Biochemist: The surface our nanobody covers on the GxxExxY protein from Lachnospiraceae is made of strands, with helices and loops alongside. Both chains are numbered sequentially, with no antibody numbering scheme.

The target is: METISFYDYKEDYYHGFLAGLLKHNKKYVVKSNRESGLGRYDLIMKTHRIRQGKAIIIELKIAENINGLEKGCTRALEKIEKFHYDRALLAEGYTDIAKYGICFYKKECLALKF

The starting nanobody is: EVQLVESGGGLVQPGGSLRLSCAASGGSFRDDPVGWFRQAPGKEREFVAAILQIIGLIAYADSVKGRFTISADNSKNTAYLQMNSLKPEDTAVYYCAKSSSPGSFDWGQGTLVTVSS

Predicted complex (target, then binder):
Amino acid sequence: METISFYDYKEDYYHGFLAGLLKHNKKYVVKSNRESGLGRYDLIMKTHRIRQGKAIIIELKIAENINGLEKGCTRALEKIEKFHYDRALLAEGYTDIAKYGICFYKKECLALKF
Amino acid sequence: EVQLVESGGGLVQPGGSLRLSCAASGGSFRDDPVGWFRQAPGKEREFVAAILQIIGLIAYADSVKGRFTISADNSKNTAYLQMNSLKPEDTAVYYCAKSSSPGSFDWGQGTLVTVSS
């Protein structure tokens, strides 16, 4: 018998889940918890080849209830922009940078693209 | 402009199955977050399922997990919701949503699913 009410849904759980999921894609190097711009992002994927390569910035939030998923995604995107998380990637030479805000509530989630 | 057209709704008996489709006029189902939502009469819209293929993320509401499957066919620019073991509580208008513009969703017009004896 499984009850999701007993799971620890703290940020470390979701961060580990996402990092593990992202590493299945061998075209990308996955980096986490690095200083960029004015703050620290949660996760980045970037191709090994920089020229004509791609980078993906992911910021996650945890909602306290199901109704908070959209607001959480929006807040995640605002953090990426406010703290300029793409600055280091631009300096490395990446020009194709995608940005996602992902918000979880228990096993449910929503994502918004910037 | 990206337009989304849902289809596949209808009347079905409890325990039955339906497959909903969401065809997009443009954009990328690989790169863009896609979700299914539903709204029953007099209730607020609720989350059903989401997919973001480029990072391999798939999620379901607890009420549909194990019964519904979200997927996408990038060659047809179409997302799907396979709904099995349908219950009267699944009766709703189902909406496809796709995040193609910064910080927002584009929405379809909806397709009605009625689960009744």

Structural biologist: Every structure and binding outcome here comes from computer prediction, and none from an assay. Each step is compared with the incumbent, the best design up to that point.

Biochemist: We begin in the binder's CDR2, with I to Y at position 55 and G to F at position 56. What do those residues touch?

Structural biologist: I55 rests against the target's L22 and I58, while G56 grazes its L21. Predicted binding is weaker, and the variant has no reliable pose. Two aromatic rings may crowd this hydrophobic patch, though their effects can't be separated.

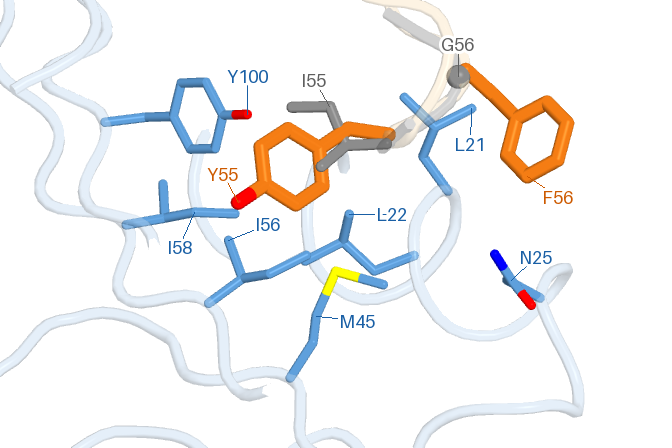
I to Y at position 55 and G to F at position 56, overlaid on the earlier pose near target L21, L22 and I58, with old side chains gray, new ones orange and target residues blue. Dashes in these pictures mark polar contacts in a single prediction; the description keeps to bonds found in a majority of the models.

Biochemist: What about A to D at position 59?

Structural biologist: That CDR2 alanine sits against the target's C109. The substitution is predicted to weaken binding, and the binder's placement becomes uncertain. A carboxylate probably suits this nonpolar contact poorly, especially with the target's acidic E108 nearby.

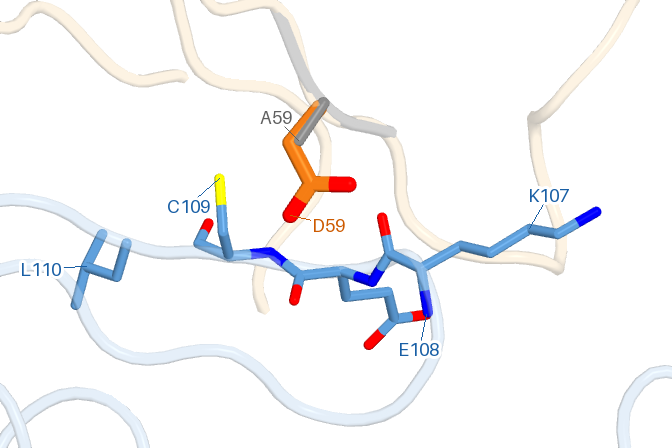
A to D at position 59, overlaid on the earlier pose beside target E108 and C109.

Biochemist: And P to S at position 33, with G to S at position 103?

Structural biologist: P33 in CDR1 nestles among the target's Y100, A111, L112 and K113. G103 in CDR3 forms a backbone-to-backbone hydrogen bond with that same lysine. This is a poorer predicted binder, with no dependable pose. Serine offers less nonpolar surface than proline and less backbone freedom than glycine, and either loss could matter.

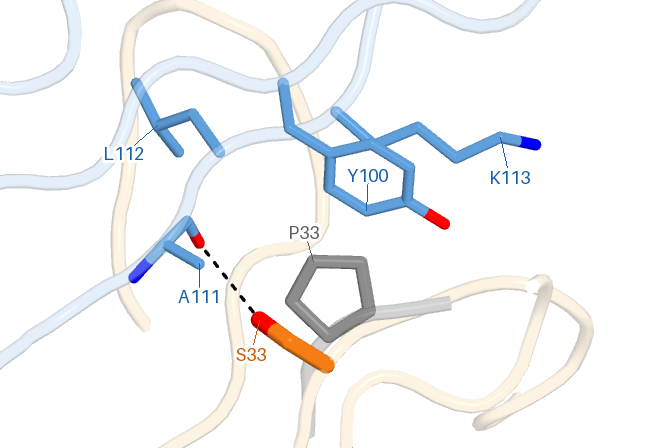
P to S at position 33, with target Y100, A111, L112 and K113.

Biochemist: How about D to E at position 31, plus S to N at position 101?

Structural biologist: D31 in CDR1 has a backbone hydrogen bond with the target's Y100, and S101 in CDR3 brushes target K113. Predicted affinity rises sharply, making this the incumbent. E31 keeps the hydrogen bond and adds salt bridges to the target's K54 and K113. N101 only skims target K113 and F114, and the binder's A59 now also meets target E108. Glutamate's longer reach is a plausible explanation, but the two substitutions arrive together.

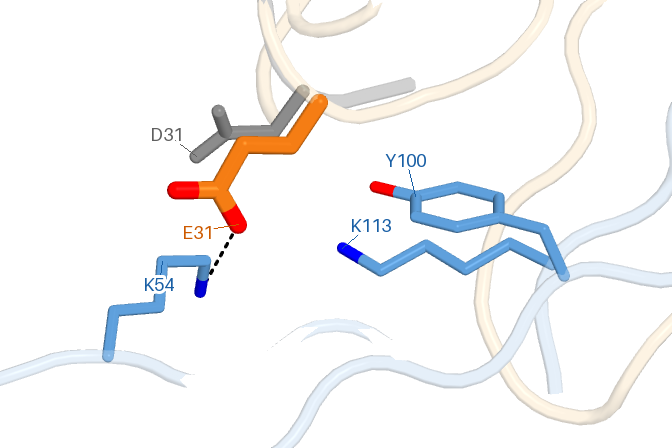
D to E at position 31, with target K54, Y100 and K113.

Biochemist: From that incumbent, what of P to M at position 33 and L to F at position 57?

Structural biologist: P33 lies in its niche by the target's Y100, and L57 in CDR2 contacts target F17, L21, I102 and C109. Predicted binding is much weaker, and no trustworthy pose emerges. Both replacements are hydrophobic but larger, so the trouble may be shape at either site.

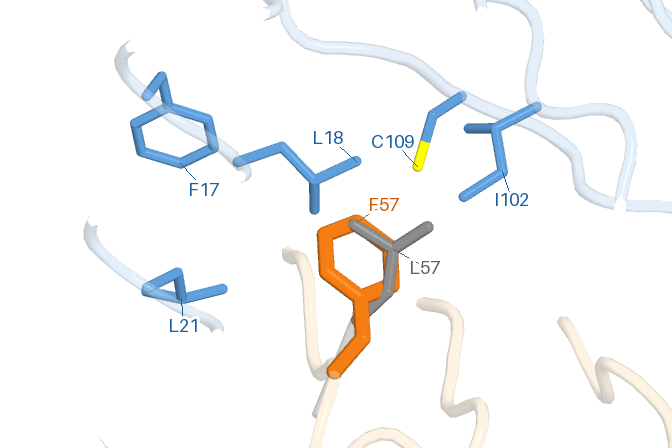
L to F at position 57, among target F17, L21, I102 and C109.

Biochemist: Suppose we take D to Q at position 32 and L to I at position 57.

Structural biologist: D32 in CDR1 forms a salt bridge with the target's K113, and L57 occupies the hydrophobic patch just described. The pair is predicted to weaken binding greatly, leaving the complex poorly defined. Glutamine gives up the charge, while isoleucine branches closer to the backbone than leucine. Either could be responsible.

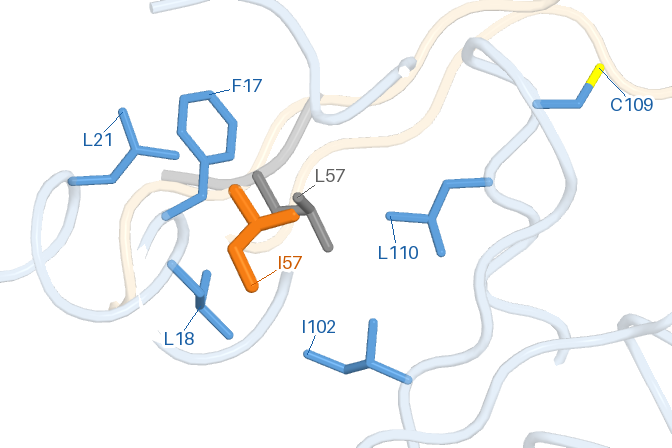
L to I at position 57, near target F17, L21, I102 and C109.

Biochemist: Then P to I at position 33, with S to M at position 104?

Structural biologist: P33 contacts the target's Y100 and its stretch from A111 to K113, whereas S104 in CDR3 just grazes target L112. Predicted affinity falls steeply, without a credible pose. Small and large replacements for P33 have now fared badly, which hints that its rigid ring matters, although each comes with a second substitution.

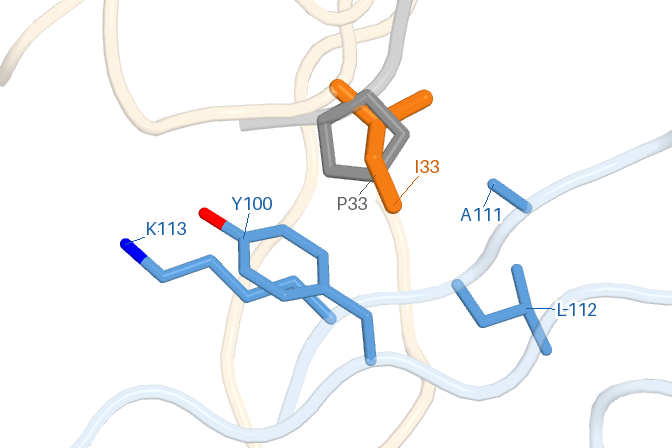
P to I at position 33, with target Y100, A111, L112 and K113.

Biochemist: What does S to T at position 104 do alone?

Structural biologist: The serine has only that light contact with the target's L112. Predicted binding is essentially unchanged, so the incumbent stays. Threonine touches the leucine just as lightly, suggesting that its extra methyl group finds little to do.

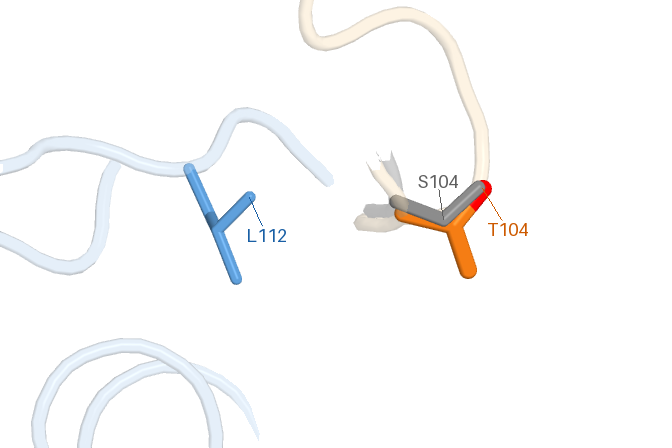
S to T at position 104, beside target L112.

Biochemist: Consider I to L at position 55, with S to R at position 99.

Structural biologist: I55 leans on the target's L22 and I58. S99 in CDR3 contacts target L112 and hydrogen bonds to the backbone of K113. The result is a far poorer predicted binder whose position is unresolved. Arginine might be too bulky for serine's place and would bring positive charge near a lysine, but leucine's different branching could also contribute.

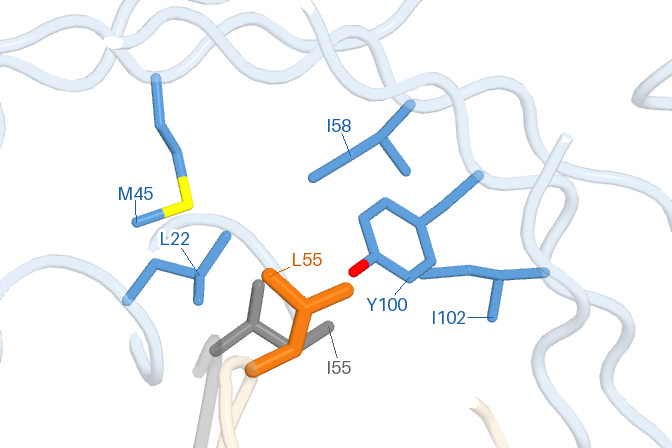
I to L at position 55, near target L22, M45 and I58.

Biochemist: And I to L at position 55, paired with A to L at position 59?

Structural biologist: Besides I55's contacts with the target's L22 and I58, this involves A59, which lies against target E108 and C109. Predicted binding is far weaker, again with no reliable pose. Position 59 may lack room, which would also fit the aspartate result. However, leucine at 55 is common to this step and the previous one, so it remains a suspect.

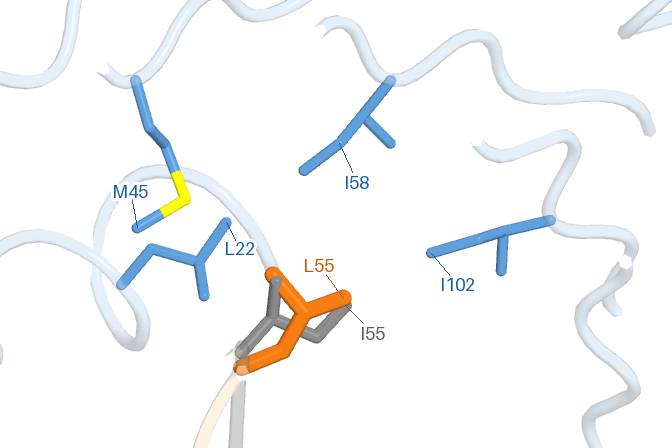
I to L at position 55, with target L22, M45, I58 and I102.

Biochemist: What happens with D to Y at position 32 and I to L at position 54?

Structural biologist: D32 pairs with the target's K113, and the binder's I54 in CDR2 rests on target K54, I56 and Y100. Predicted affinity falls a long way, and the docking is uncertain. Tyrosine can't form the salt bridge, and leucine may fit the neighbouring surface less well. The blame can't be divided.

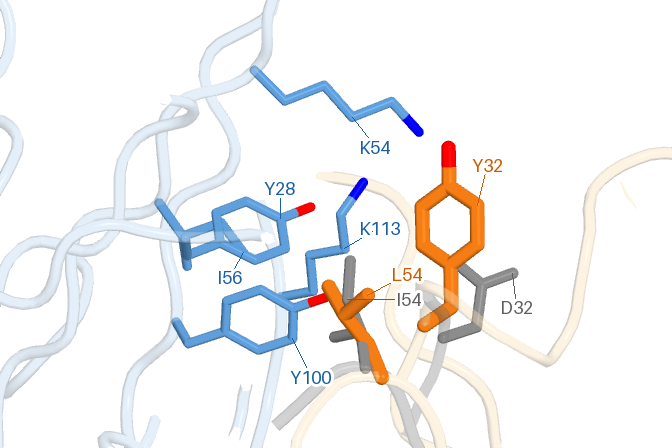
D to Y at position 32 and I to L at position 54, near target K54, I56, Y100 and K113.

Biochemist: How does S to N at position 100 fare?

Structural biologist: This CDR3 serine makes no consistent contact with the target. Predicted affinity holds about level, and the incumbent stands. Asparagine merely brushes target K113, apparently too little to matter.

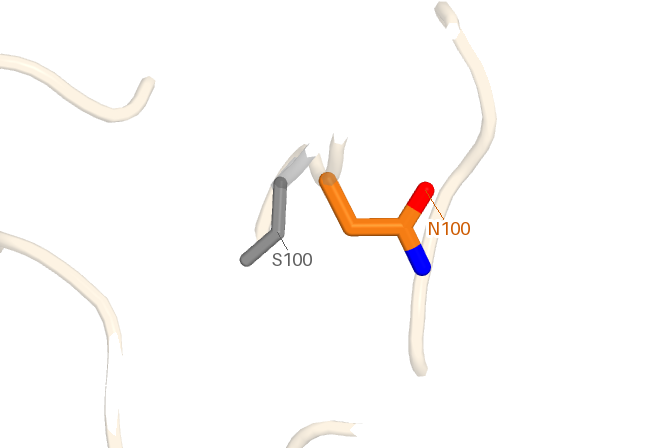
S to N at position 100, with no target residue close enough to be drawn.

Biochemist: What about S to G at position 104 and F to R at position 105?

Structural biologist: S104 grazes the target's L112, and F105, also in CDR3, lies against target E70, L110 and L112. Together they are predicted to strengthen binding, and this becomes the incumbent. R105 keeps all those contacts and adds a salt bridge to E70. G104 has no lasting contact, and the binder's G103 loses its hydrogen bond to target K113. Arginine plausibly suits the site because its aliphatic stem can cover leucines while its tip meets the acid, though glycine may contribute too.

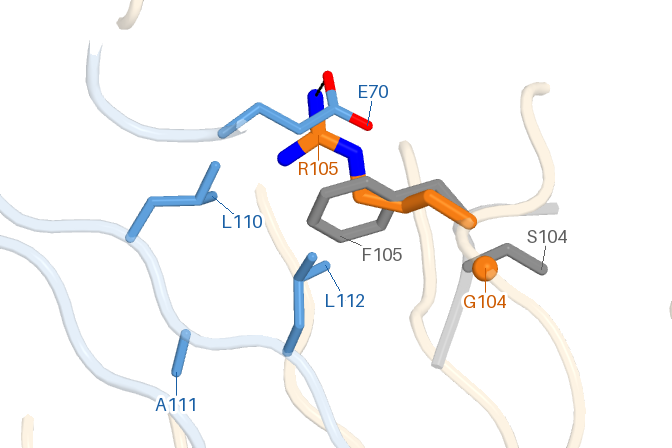
S to G at position 104 and F to R at position 105, with target E70, L110, A111 and L112.

Biochemist: On that background, D to E at position 32 and L to N at position 57?

Structural biologist: D32 has its salt bridge to the target's K113, and L57 contacts target L21, I102 and C109. This is a much poorer predicted binder, lacking a convincing pose. A polar amide in a hydrophobic patch is probably costly. Glutamate keeps the charge, but its extra length might misplace it.

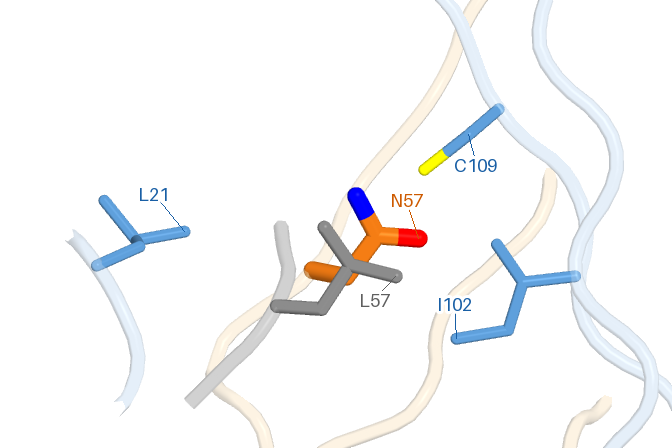
L to N at position 57, near target L21, I102 and C109.

Biochemist: Now take E to N at position 31 and R to F at position 105.

Structural biologist: E31 bridges the target's K54 and K113 and has the backbone hydrogen bond with Y100. R105 pairs with target E70 and contacts L110 and L112. Predicted binding weakens drastically, and the pose can't be trusted. Neither replacement is charged, so losing salt bridges at both sites is a likely cause.

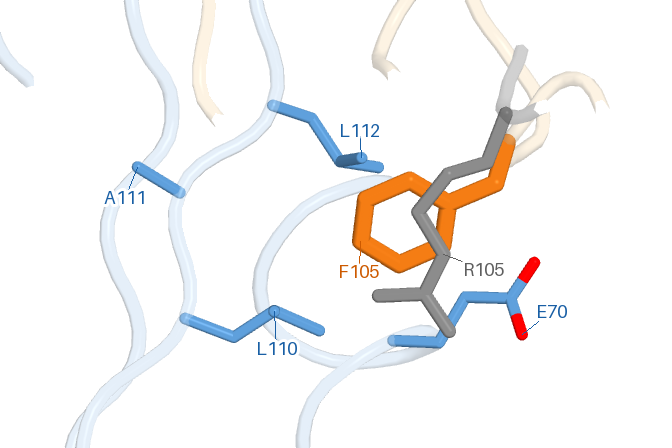
R to F at position 105, with target E70, L110, A111 and L112.

Biochemist: And R to F at position 105 with S to N at position 100?

Structural biologist: R105 has those same contacts, and in this incumbent S100 lightly touches the target's K113. Predicted affinity falls, though less than in the previous step. F105 still lies against target E70, L110 and L112 but has no salt bridge, while N100 only brushes K113. Since asparagine at 100 makes little difference alone in the earlier step, losing arginine probably explains the drop. The previous, steeper fall suggests that E31 matters as well.

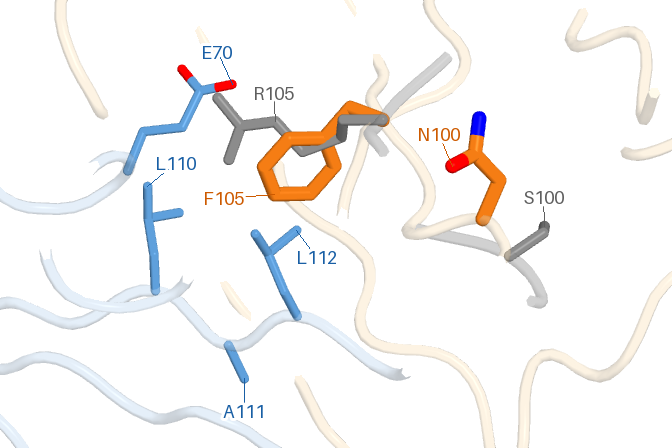
R to F at position 105 and S to N at position 100, with target E70, L110 and L112.

Biochemist: What about P to R at position 102?

Structural biologist: In the incumbent, this CDR3 proline has no persistent target contact. Predicted binding is stronger, and the substitution is carried forward. R102 itself only skims the target's K113 and F114. However, the binder's G103 regains its backbone hydrogen bond with K113, and R105 gains a hydrogen bond to the backbone of target A111. Removing proline's constraint may let the loop settle better, so the benefit looks indirect.

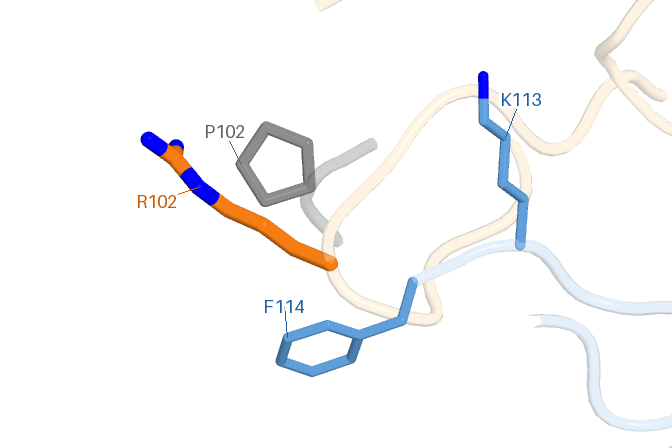
P to R at position 102, beside target K113 and F114.

Biochemist: And N to Q at position 101?

Structural biologist: The binder's N101 just grazes the target's K113 and F114. Predicted binding stays about the same, and the incumbent is kept. Glutamine makes the same faint contacts, so the longer amide seems to add nothing.

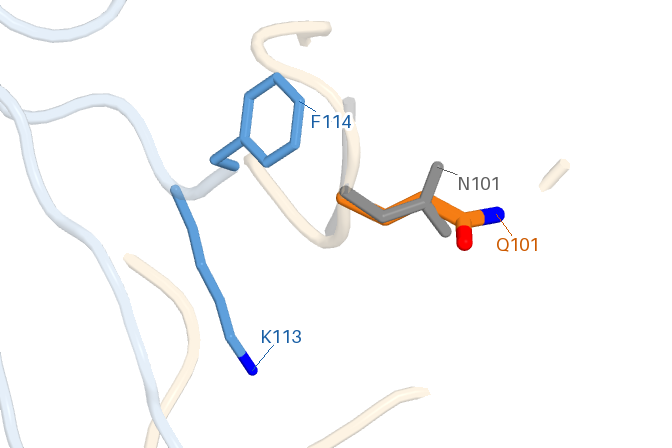
N to Q at position 101, beside target K113 and F114.

Biochemist: Which design comes out best overall?

Structural biologist: The incumbent carrying E31, N101, R102, G104 and R105. It is a far better predicted binder than the start, with a confidently modelled interface.

Its sequence is: EVQLVESGGGLVQPGGSLRLSCAASGGSFREDPVGWFRQAPGKEREFVAAILQIIGLIAYADSVKGRFTISADNSKNTAYLQMNSLKPEDTAVYYCAKSSNRGGRDWGQGTLVTVSS

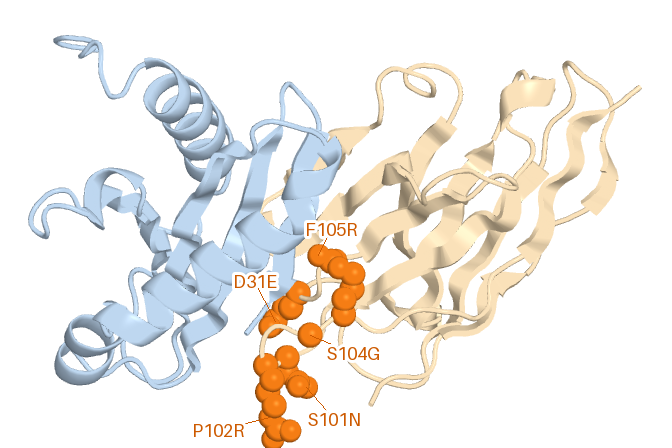
The whole final complex, with the target pale blue, the binder pale orange and side chains that differ from the start as orange spheres.

Biochemist: So what does this target want from a binder?

Structural biologist: The predictions favor a hydrophobic core with matched charges around it. The binder's P33, L52, I54, I55 and L57 cover the target's Y100 and nearby nonpolar residues, including L21, L22, I58 and I102. Framework F37 and F47 meet target L110.

For charge, they favor binder E31 reaching target K54 and K113, D32 also pairing with K113, and R105 meeting E70. The binder's S99, G103 and R105 hydrogen bond to the target's backbone at K113 and A111, apparently helped by replacing proline at binder position 102. Binder positions 100, 101 and 104 tolerate the modest polar swaps tried.

They disfavor aspartate at binder position 59 and giving up those salt bridges. They also argue against reshaping P33, I54, I55 or L57, even with similar hydrophobic residues, or enlarging G56, A59 or S99, though that caution rests on paired substitutions whose individual effects remain unknown.